The target was a DUF1877 domain-containing protein from Streptomycetaceae.

Target sequence: MSVDFFWRRVDGTVLDELSPTELRALVPGWSDDDFGPLYAAGAVLAVERNGYLMHVALMKAVGGAGPDLRAAQLPVFGGEERTAVEGDPDCDAEFGEMAVWVLRPDEVRTASAFLDAVGVDELVGTVDAVLAGEVASLGFATPWSEAWAGDLSADLRALKDYFAQAAAAGDAMVKVEAA

Starting minibinder sequence: GYRIRIRKIRWRDYKIIIIAVYDDDNNIVEAEVKIFKVDENGNETLVKSMVYKKLMPMPELLYLILLILR

Predicted complex (target, then binder):
Amino acid sequence: MSVDFFWRRVDGTVLDELSPTELRALVPGWSDDDFGPLYAAGAVLAVERNGYLMHVALMKAVGGAGPDLRAAQLPVFGGEERTAVEGDPDCDAEFGEMAVWVLRPDEVRTASAFLDAVGVDELVGTVDAVLAGEVASLGFATPWSEAWAGDLSADLRALKDYFAQAAAAGDAMVKVEAA
Amino acid sequence: GYRIRIRKIRWRDYKIIIIAVYDDDNNIVEAEVKIFKVDENGNETLVKSMVYKKLMPMPELLYLILLILR
């Protein structure tokens, strides 16, 4: 079963005004009636399989250390946690159906600048052996392939274009990791 | 310096206990993860234990845990 990744552009004031539950509600799932319209408007991005692999590729682009490390994390896994906590006294959080993270406008700009600089069109080819190793070690049923690399490259380009639009608008972002 | 935090997470019939060492940038540098299956009577049985020694943000660790449980 995949872990799906969703991004929603929002005005930055929303992050301080809405509760975790309200923030989560802004991000439609695949089957929600408003997913299609929001996707068509450029408000939402969604990735089914390749979210983790995009992150792996971006992290390899910076060599795992240095001042660009945080910037490489921001597109996929970086940000401030806002996951809603249900009332179980033995648990800090319910990772139930979804986890919620946010990026402030300056973090969106940082991520966009990084995605512009990294050369996403060539990245998958540059780190192909690393991606093949990750797919094998993570136990995916399908082996790494040229077709998969093409799909990942397309998702990275979509990620770059989405972040560029958000940064240009001065937007913040709500990020959802759903299983 | 490094900080140690314990996270307790419920997902479906699992209870996940994470003992994580964080650096000053709030990245995890080491994590011990124990996963318990919780039955309908509330009994907990340890089903998986692992250690990660990798610099990563918490959402990345959660992704890796979910992949194990899929």

All structures and binding effects below were predicted by a model, and experiments might show something different.

## Mutant 1: Lys15 and Leu64

Arginine in place of Lys15 and lysine in place of Leu64 made the starting design a poorer predicted binder. Lys15 had no regular partner, whereas Leu64 had rested against target Tyr52. The mutant could not be placed reliably, but putting a charge at that hydrophobic contact was the likelier cause.

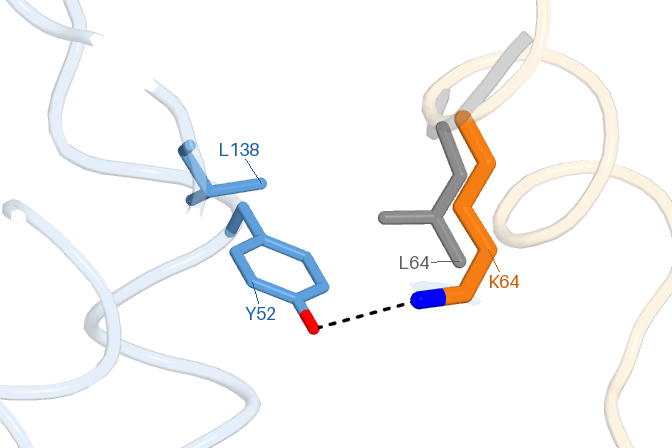
Lysine (orange) in place of binder Leu64 (gray), with target Tyr52 and Leu138 (blue). Dashes in these pictures mark polar contacts in a single prediction; the text counts only contacts that most of the models share.

## Mutant 2: Lys54 and Arg70

Tyrosine in place of Lys54, with glutamate in place of Arg70, was predicted to be very damaging. Lys54 had hydrogen-bonded to target Tyr52, and Arg70 to the backbone of target Leu138 and Gly139. No dependable complex emerged, though glutamate's inability to donate hydrogen bonds may have mattered.

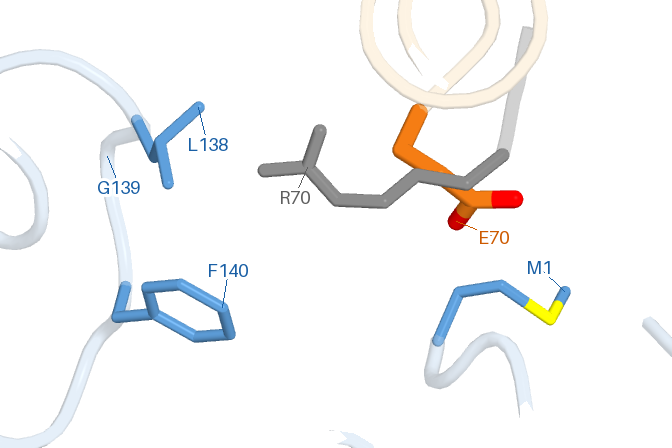
Glutamate in place of binder Arg70, with target Leu138 and Gly139.

## Mutant 3: Pro57 and Leu62

With leucine in place of Pro57 and methionine in place of Leu62, the mutant was expected to be a much stronger binder. Leu57 kept proline's contact with target Phe77 and also reached Gln73, while Met62 stayed on target Phe95 but left Trp101. Elsewhere, binder Tyr63 gained a hydrogen bond to the backbone of target Arg49, and binder Leu67 met target Val3 and Phe140. The more flexible pair may have let the helix seat better. This became the working design.

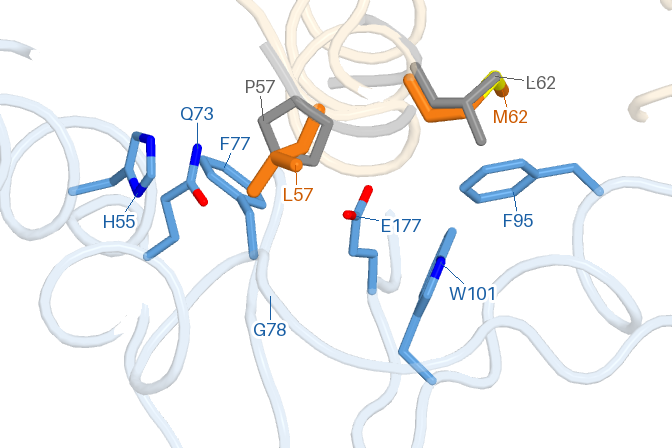
Leucine and methionine in place of binder Pro57 and Leu62, with target Gln73, Phe77 and Phe95.

## Mutant 4: Lys8 and Glu60

Arginine in place of Lys8 and leucine in place of Glu60 gave a far poorer predicted binder. Lys8 had paired its backbone with target Asp92, and Glu60 had lain against target Tyr52 and Phe77 while hydrogen-bonding to His55. Leucine could not form that bond, a possible cause, although the mutant's placement was uncertain.

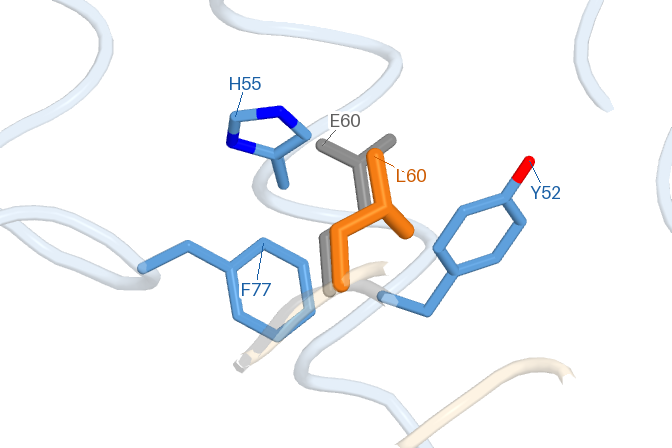
Leucine in place of binder Glu60, with target Tyr52, His55 and Phe77.

## Mutant 5: Leu57 and Arg70

Isoleucine in place of Leu57, with asparagine in place of Arg70, was predicted to be damaging. Ile57 still touched target Gln73 and Phe77. At binder position 70, the hydrogen bond moved from the backbone of target Met1 to that of Ser2. These similar contacts did not explain the decline.

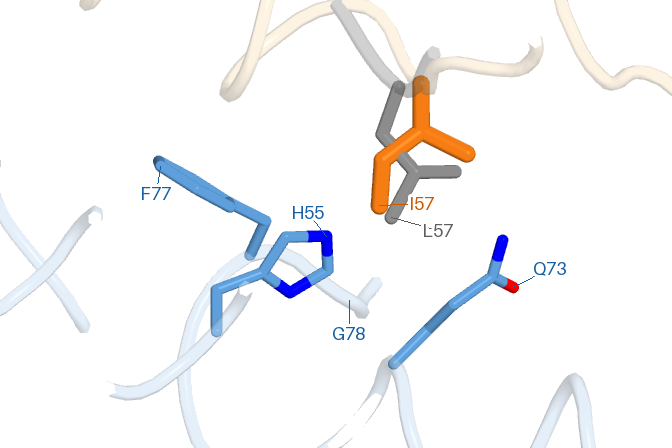
Isoleucine in place of binder Leu57, with target Gln73 and Phe77.

## Mutant 6: Lys8 and Tyr63

Carrying tyrosine in place of Lys8 and asparagine in place of Tyr63, this mutant was expected to be a much weaker binder. Tyr8 only grazed the target, without the backbone pairing to its Asp92. Asn63 lost contact with target Phe5 and the hydrogen bonds to target Arg49 and Glu177. A small amide probably filled the ring's space poorly, but either mutation could have been responsible.

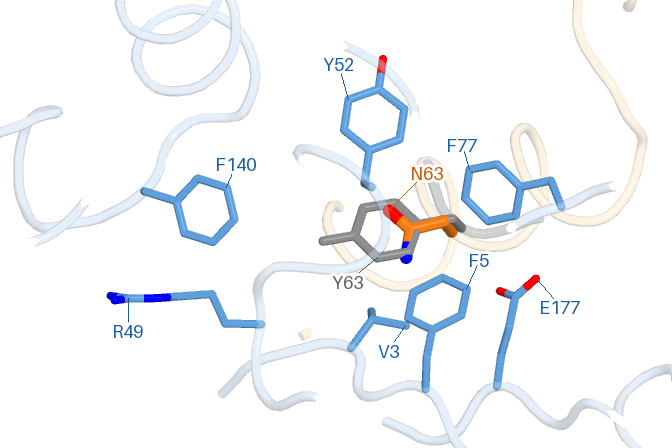
Asparagine in place of binder Tyr63, with target Val3, Phe5, Tyr52 and Phe77.

## Mutant 7: Arg7 and Ile9

Serine in place of Arg7 and methionine in place of Ile9 produced a poorer predicted binder. Arg7 had formed a salt bridge with target Glu81, and Ile9 had leaned on target Phe95. Neither replacement found a lasting partner, which plausibly loosened the strand's hold.

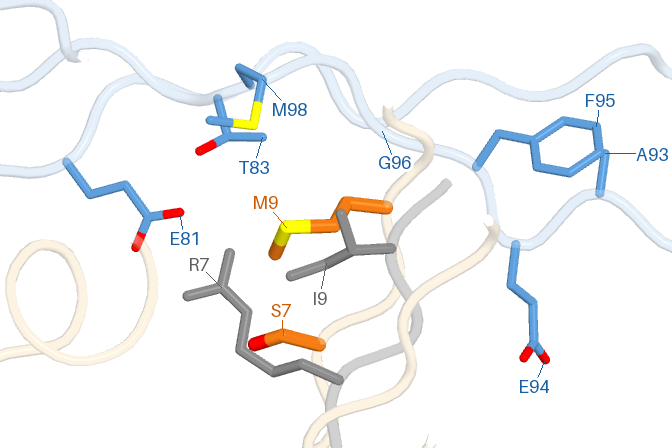
Serine and methionine in place of binder Arg7 and Ile9, with target Glu81 and Phe95.

## Mutant 8: Arg7 and Ile9

Glutamate in place of Arg7, with tyrosine in place of Ile9, was predicted to be damaging. Tyr9 retained target Phe95 and added Ala93. Glu7, however, gave up the bridge to target Glu81 and sat near target Asp92, suggesting charge repulsion.

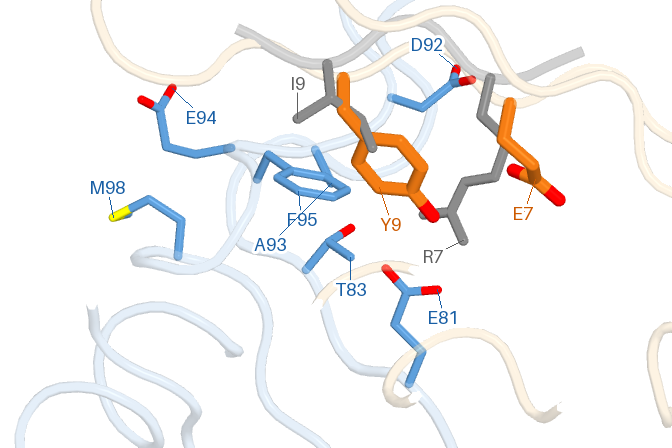
Glutamate and tyrosine in place of binder Arg7 and Ile9, with target Glu81, Asp92 and Phe95.

## Mutant 9: Leu64 and Arg70

Phenylalanine in place of Leu64 and glutamine in place of Arg70 made a better predicted binder. The larger Phe64 kept target Tyr52 and extended to Leu138. Gln70 touched target Met1, Ser2 and Ala179, bonding to the backbone of Ser2 instead of Met1. Asparagine had done much the same in mutant 5, so the ring may have contributed more. The binder shifted, bringing its Lys8 and Lys15 onto target Phe95 and losing hydrogen bonds to target Arg49, His55 and Gln73. Both mutations entered the working design.

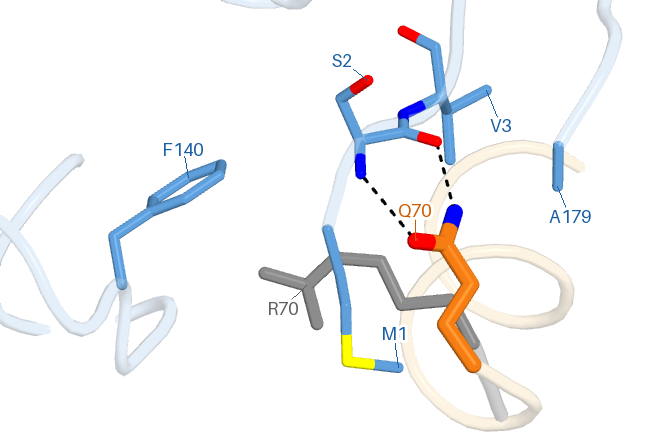
Glutamine in place of binder Arg70, with target Met1, Ser2 and Ala179.

## Mutant 10: Leu57 and Pro59

With phenylalanine in place of Leu57 and glutamate in place of Pro59, the design was expected to be a far weaker binder. Phe57 kept leucine's partners, and Glu59 stayed against target Phe77 and Trp101. Despite a new salt bridge to target Lys175, a carboxylate beside those rings and near target Glu177 was probably costly.

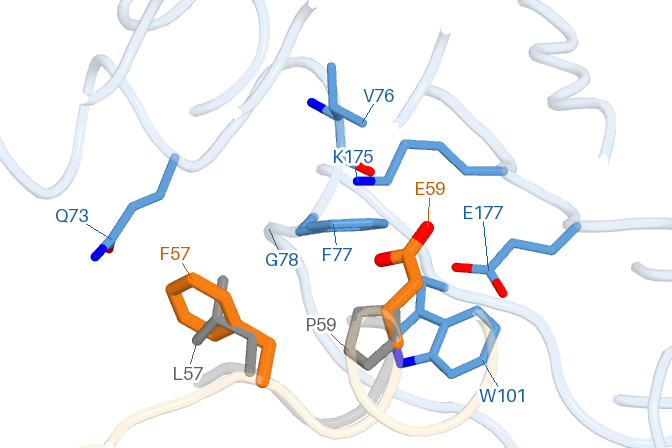
Phenylalanine and glutamate in place of binder Leu57 and Pro59, with target Phe77, Lys175 and Glu177.

## Mutant 11: Lys8 and Glu60

Histidine in place of Lys8 and tyrosine in place of Glu60 were together predicted to be highly damaging. Lys8 had paired with the backbone of target Gly96, and Glu60 had touched target Tyr52 and Phe77. Another ring may have crowded that spot, but the modelled complex was too uncertain to tell.

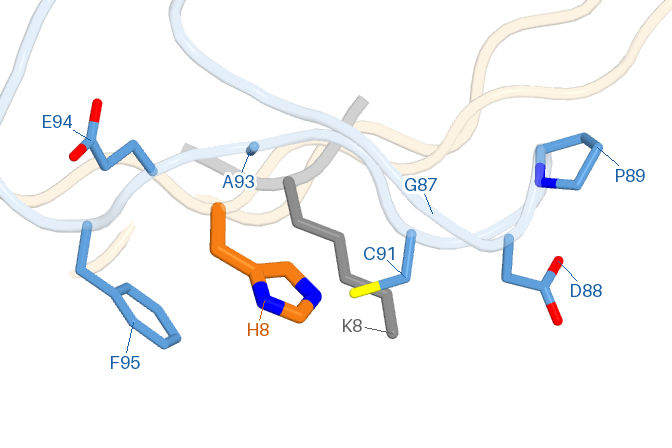
Histidine in place of binder Lys8, with target Ala93 and Phe95.

## Mutant 12: Ile16 and Leu57

Asparagine in place of Ile16 and phenylalanine in place of Leu57 yielded a much poorer predicted binder, with no clear binding position. Ile16 had only brushed target Phe95, while Leu57 had covered target Gln73 and Phe77. Added bulk at position 57, or a polar residue unsettling the binder's sheet, might have been responsible.

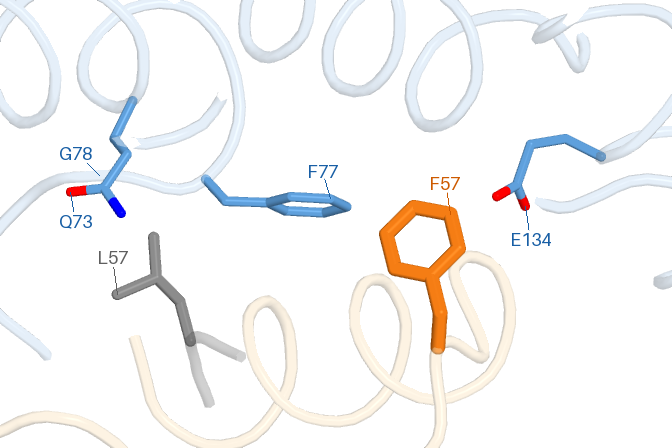
Phenylalanine in place of binder Leu57, overlaid on the earlier pose with target Gln73 and Phe77.

## Mutant 13: Trp11 and Pro59

Arginine in place of Trp11, with isoleucine in place of Pro59, was predicted to be severely damaging. Trp11 had contacted target Met98 and Ala179, and Pro59 target Phe77 and Trp101. Without a trustworthy structure, lost aromatic packing and crowding by branched isoleucine remained conjectures.

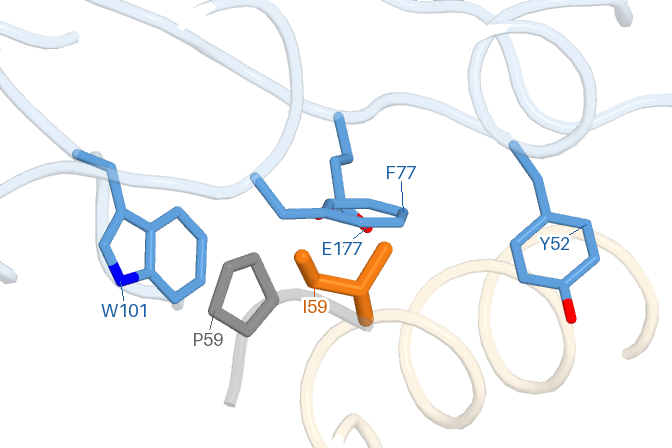
Isoleucine in place of binder Pro59, overlaid on the earlier pose with target Phe77 and Trp101.

## Mutant 14: Arg7 and Lys54

The mutant with asparagine in place of Arg7 and phenylalanine in place of Lys54 was expected to be a much weaker binder. Arg7 had formed salt bridges with target Glu81 and Glu86, whereas Lys54 had scarcely reached target Tyr52. The new arrangement was unresolved, but losing those bridges was a plausible cause.

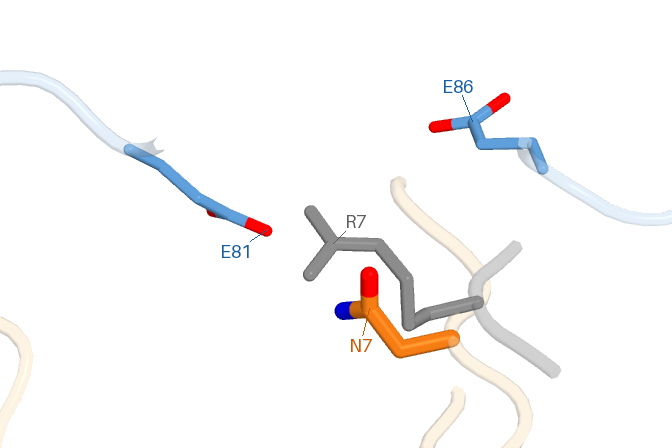
Asparagine in place of binder Arg7, overlaid on the earlier pose with target Glu81 and Glu86.

## Mutant 15: Lys8 and Pro59

Tyrosine in place of Lys8 and tryptophan in place of Pro59 gave a far poorer predicted binder that could not be positioned with confidence. Lys8 had lain along target Ala93 and Phe95, and Pro59 against target Phe77 and Trp101. Either site may have lacked room for a large ring.

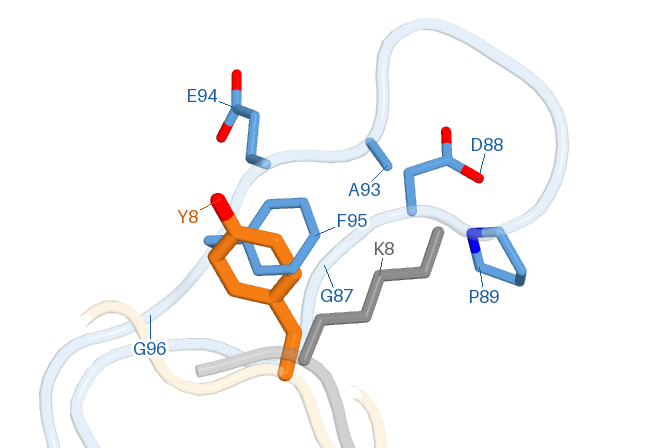
Tyrosine in place of binder Lys8, overlaid on the earlier pose with target Ala93 and Phe95.

## Mutant 16: Ile9 and Pro59

Tyrosine in place of Ile9, with serine in place of Pro59, was predicted to be advantageous. Where Ile9 had touched target Met98, Tyr9 lay on target Ala93 and Phe95. Ser59 preserved proline's contacts and added a hydrogen bond to the backbone of target Phe77. The binder shifted, and its Lys8 paired with target Asp92 instead of Gly96. Serine's small size and hydroxyl probably suited the site, though neither mutation was tested alone. Both joined the working design.

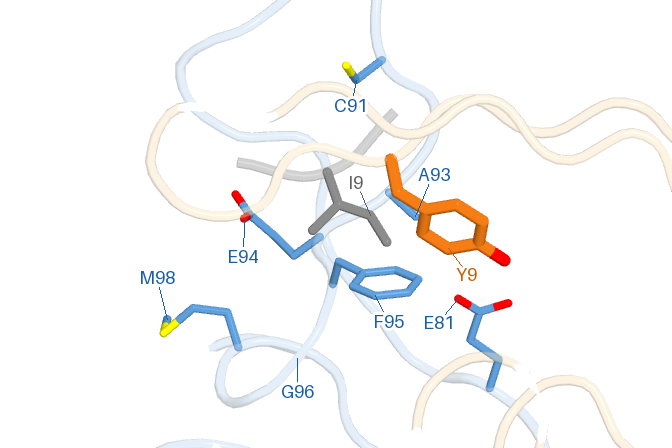
Tyrosine in place of binder Ile9, with target Ala93 and Phe95.

## Mutant 17: Arg3 and Met58

Glutamate in place of Arg3 and leucine in place of Met58 were predicted to be tolerated, with essentially no change. Binder position 3 had no steady partner either way, and Leu58 only skimmed target Trp101, where methionine had rested. The binder moved, returning its Lys8 to target Phe95 and Gly96, perhaps an even trade. Neither mutation was kept.

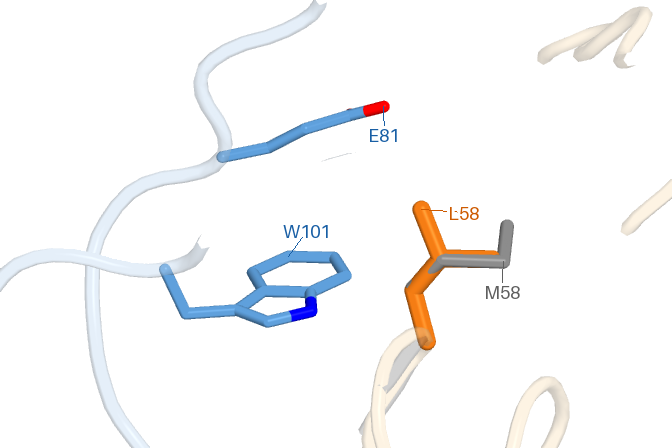
Leucine in place of binder Met58, with target Glu81 and Trp101.

## Mutant 18: Leu57 and Phe64

Phenylalanine in place of Leu57 and tyrosine in place of Phe64 made a much poorer predicted binder. Phe57 kept the same partners, while Tyr64 hydrogen-bonded to target Tyr52 but left Leu138. Binder Lys15 also lost salt bridges to target Asp88 and Asp90. Every mutant containing Phe57 fared badly, which cast suspicion on its bulk without isolating it.

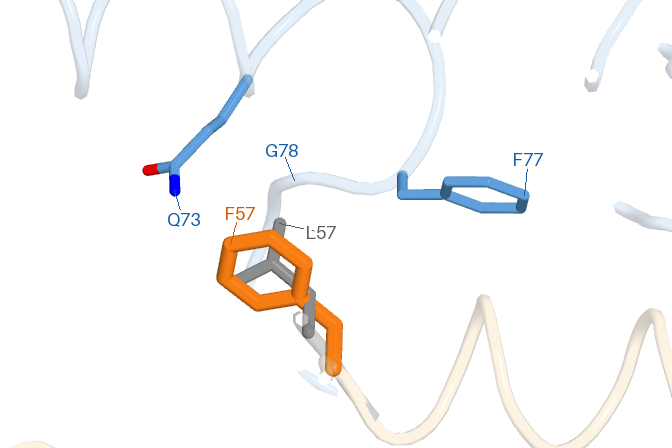
Phenylalanine in place of binder Leu57, with target Gln73 and Phe77.

## What the target wanted

The best design was mutant 16, a far better predicted binder than the start. It had acquired Tyr9, Leu57, Ser59, Met62, Phe64 and Gln70.

Its sequence: GYRIRIRKYRWRDYKIIIIAVYDDDNNIVEAEVKIFKVDENGNETLVKSMVYKKLMLMSELMYFILLILQ

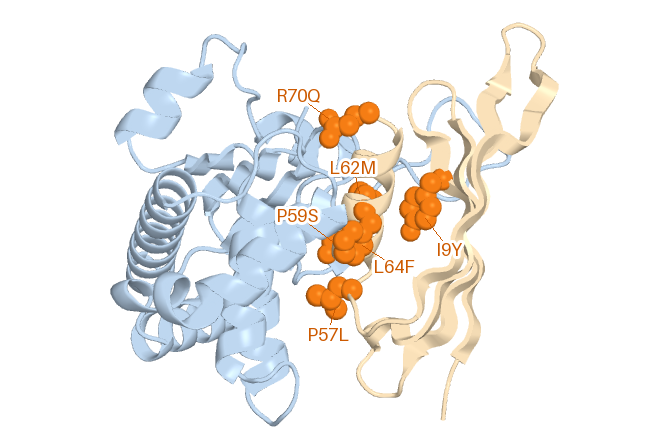
The whole complex, with the target pale blue, the binder pale orange and side chains changed from the start as orange spheres.

Around the binder's helix, the predictions favored hydrophobic side chains: Leu57 on target Gln73 and Phe77, Met62 on target Phe95 and Trp101, Tyr63 among target Val3, Phe5, Tyr52 and Phe77, and Phe64 on target Tyr52 and Leu138. Polar residues fitted where they had hydrogen-bond partners: small Ser59 with the backbone of target Phe77, Glu60 with target His55, and Gln70 with the backbone of target Ser2.

Along the binder's first strand, they favored a positive Arg7 facing target Glu81, backbone pairing from Lys8 and Arg10 to the target's acidic loop, and Tyr9 on target Phe95.

They disfavored mutants that removed the positive charge at binder position 7, replaced Lys8 or Glu60, put phenylalanine at 57, put bulk or negative charge at 59, shrank Tyr63, or made position 64 more polar. Because the mutations always came in pairs, each preference at a single position remained an inference.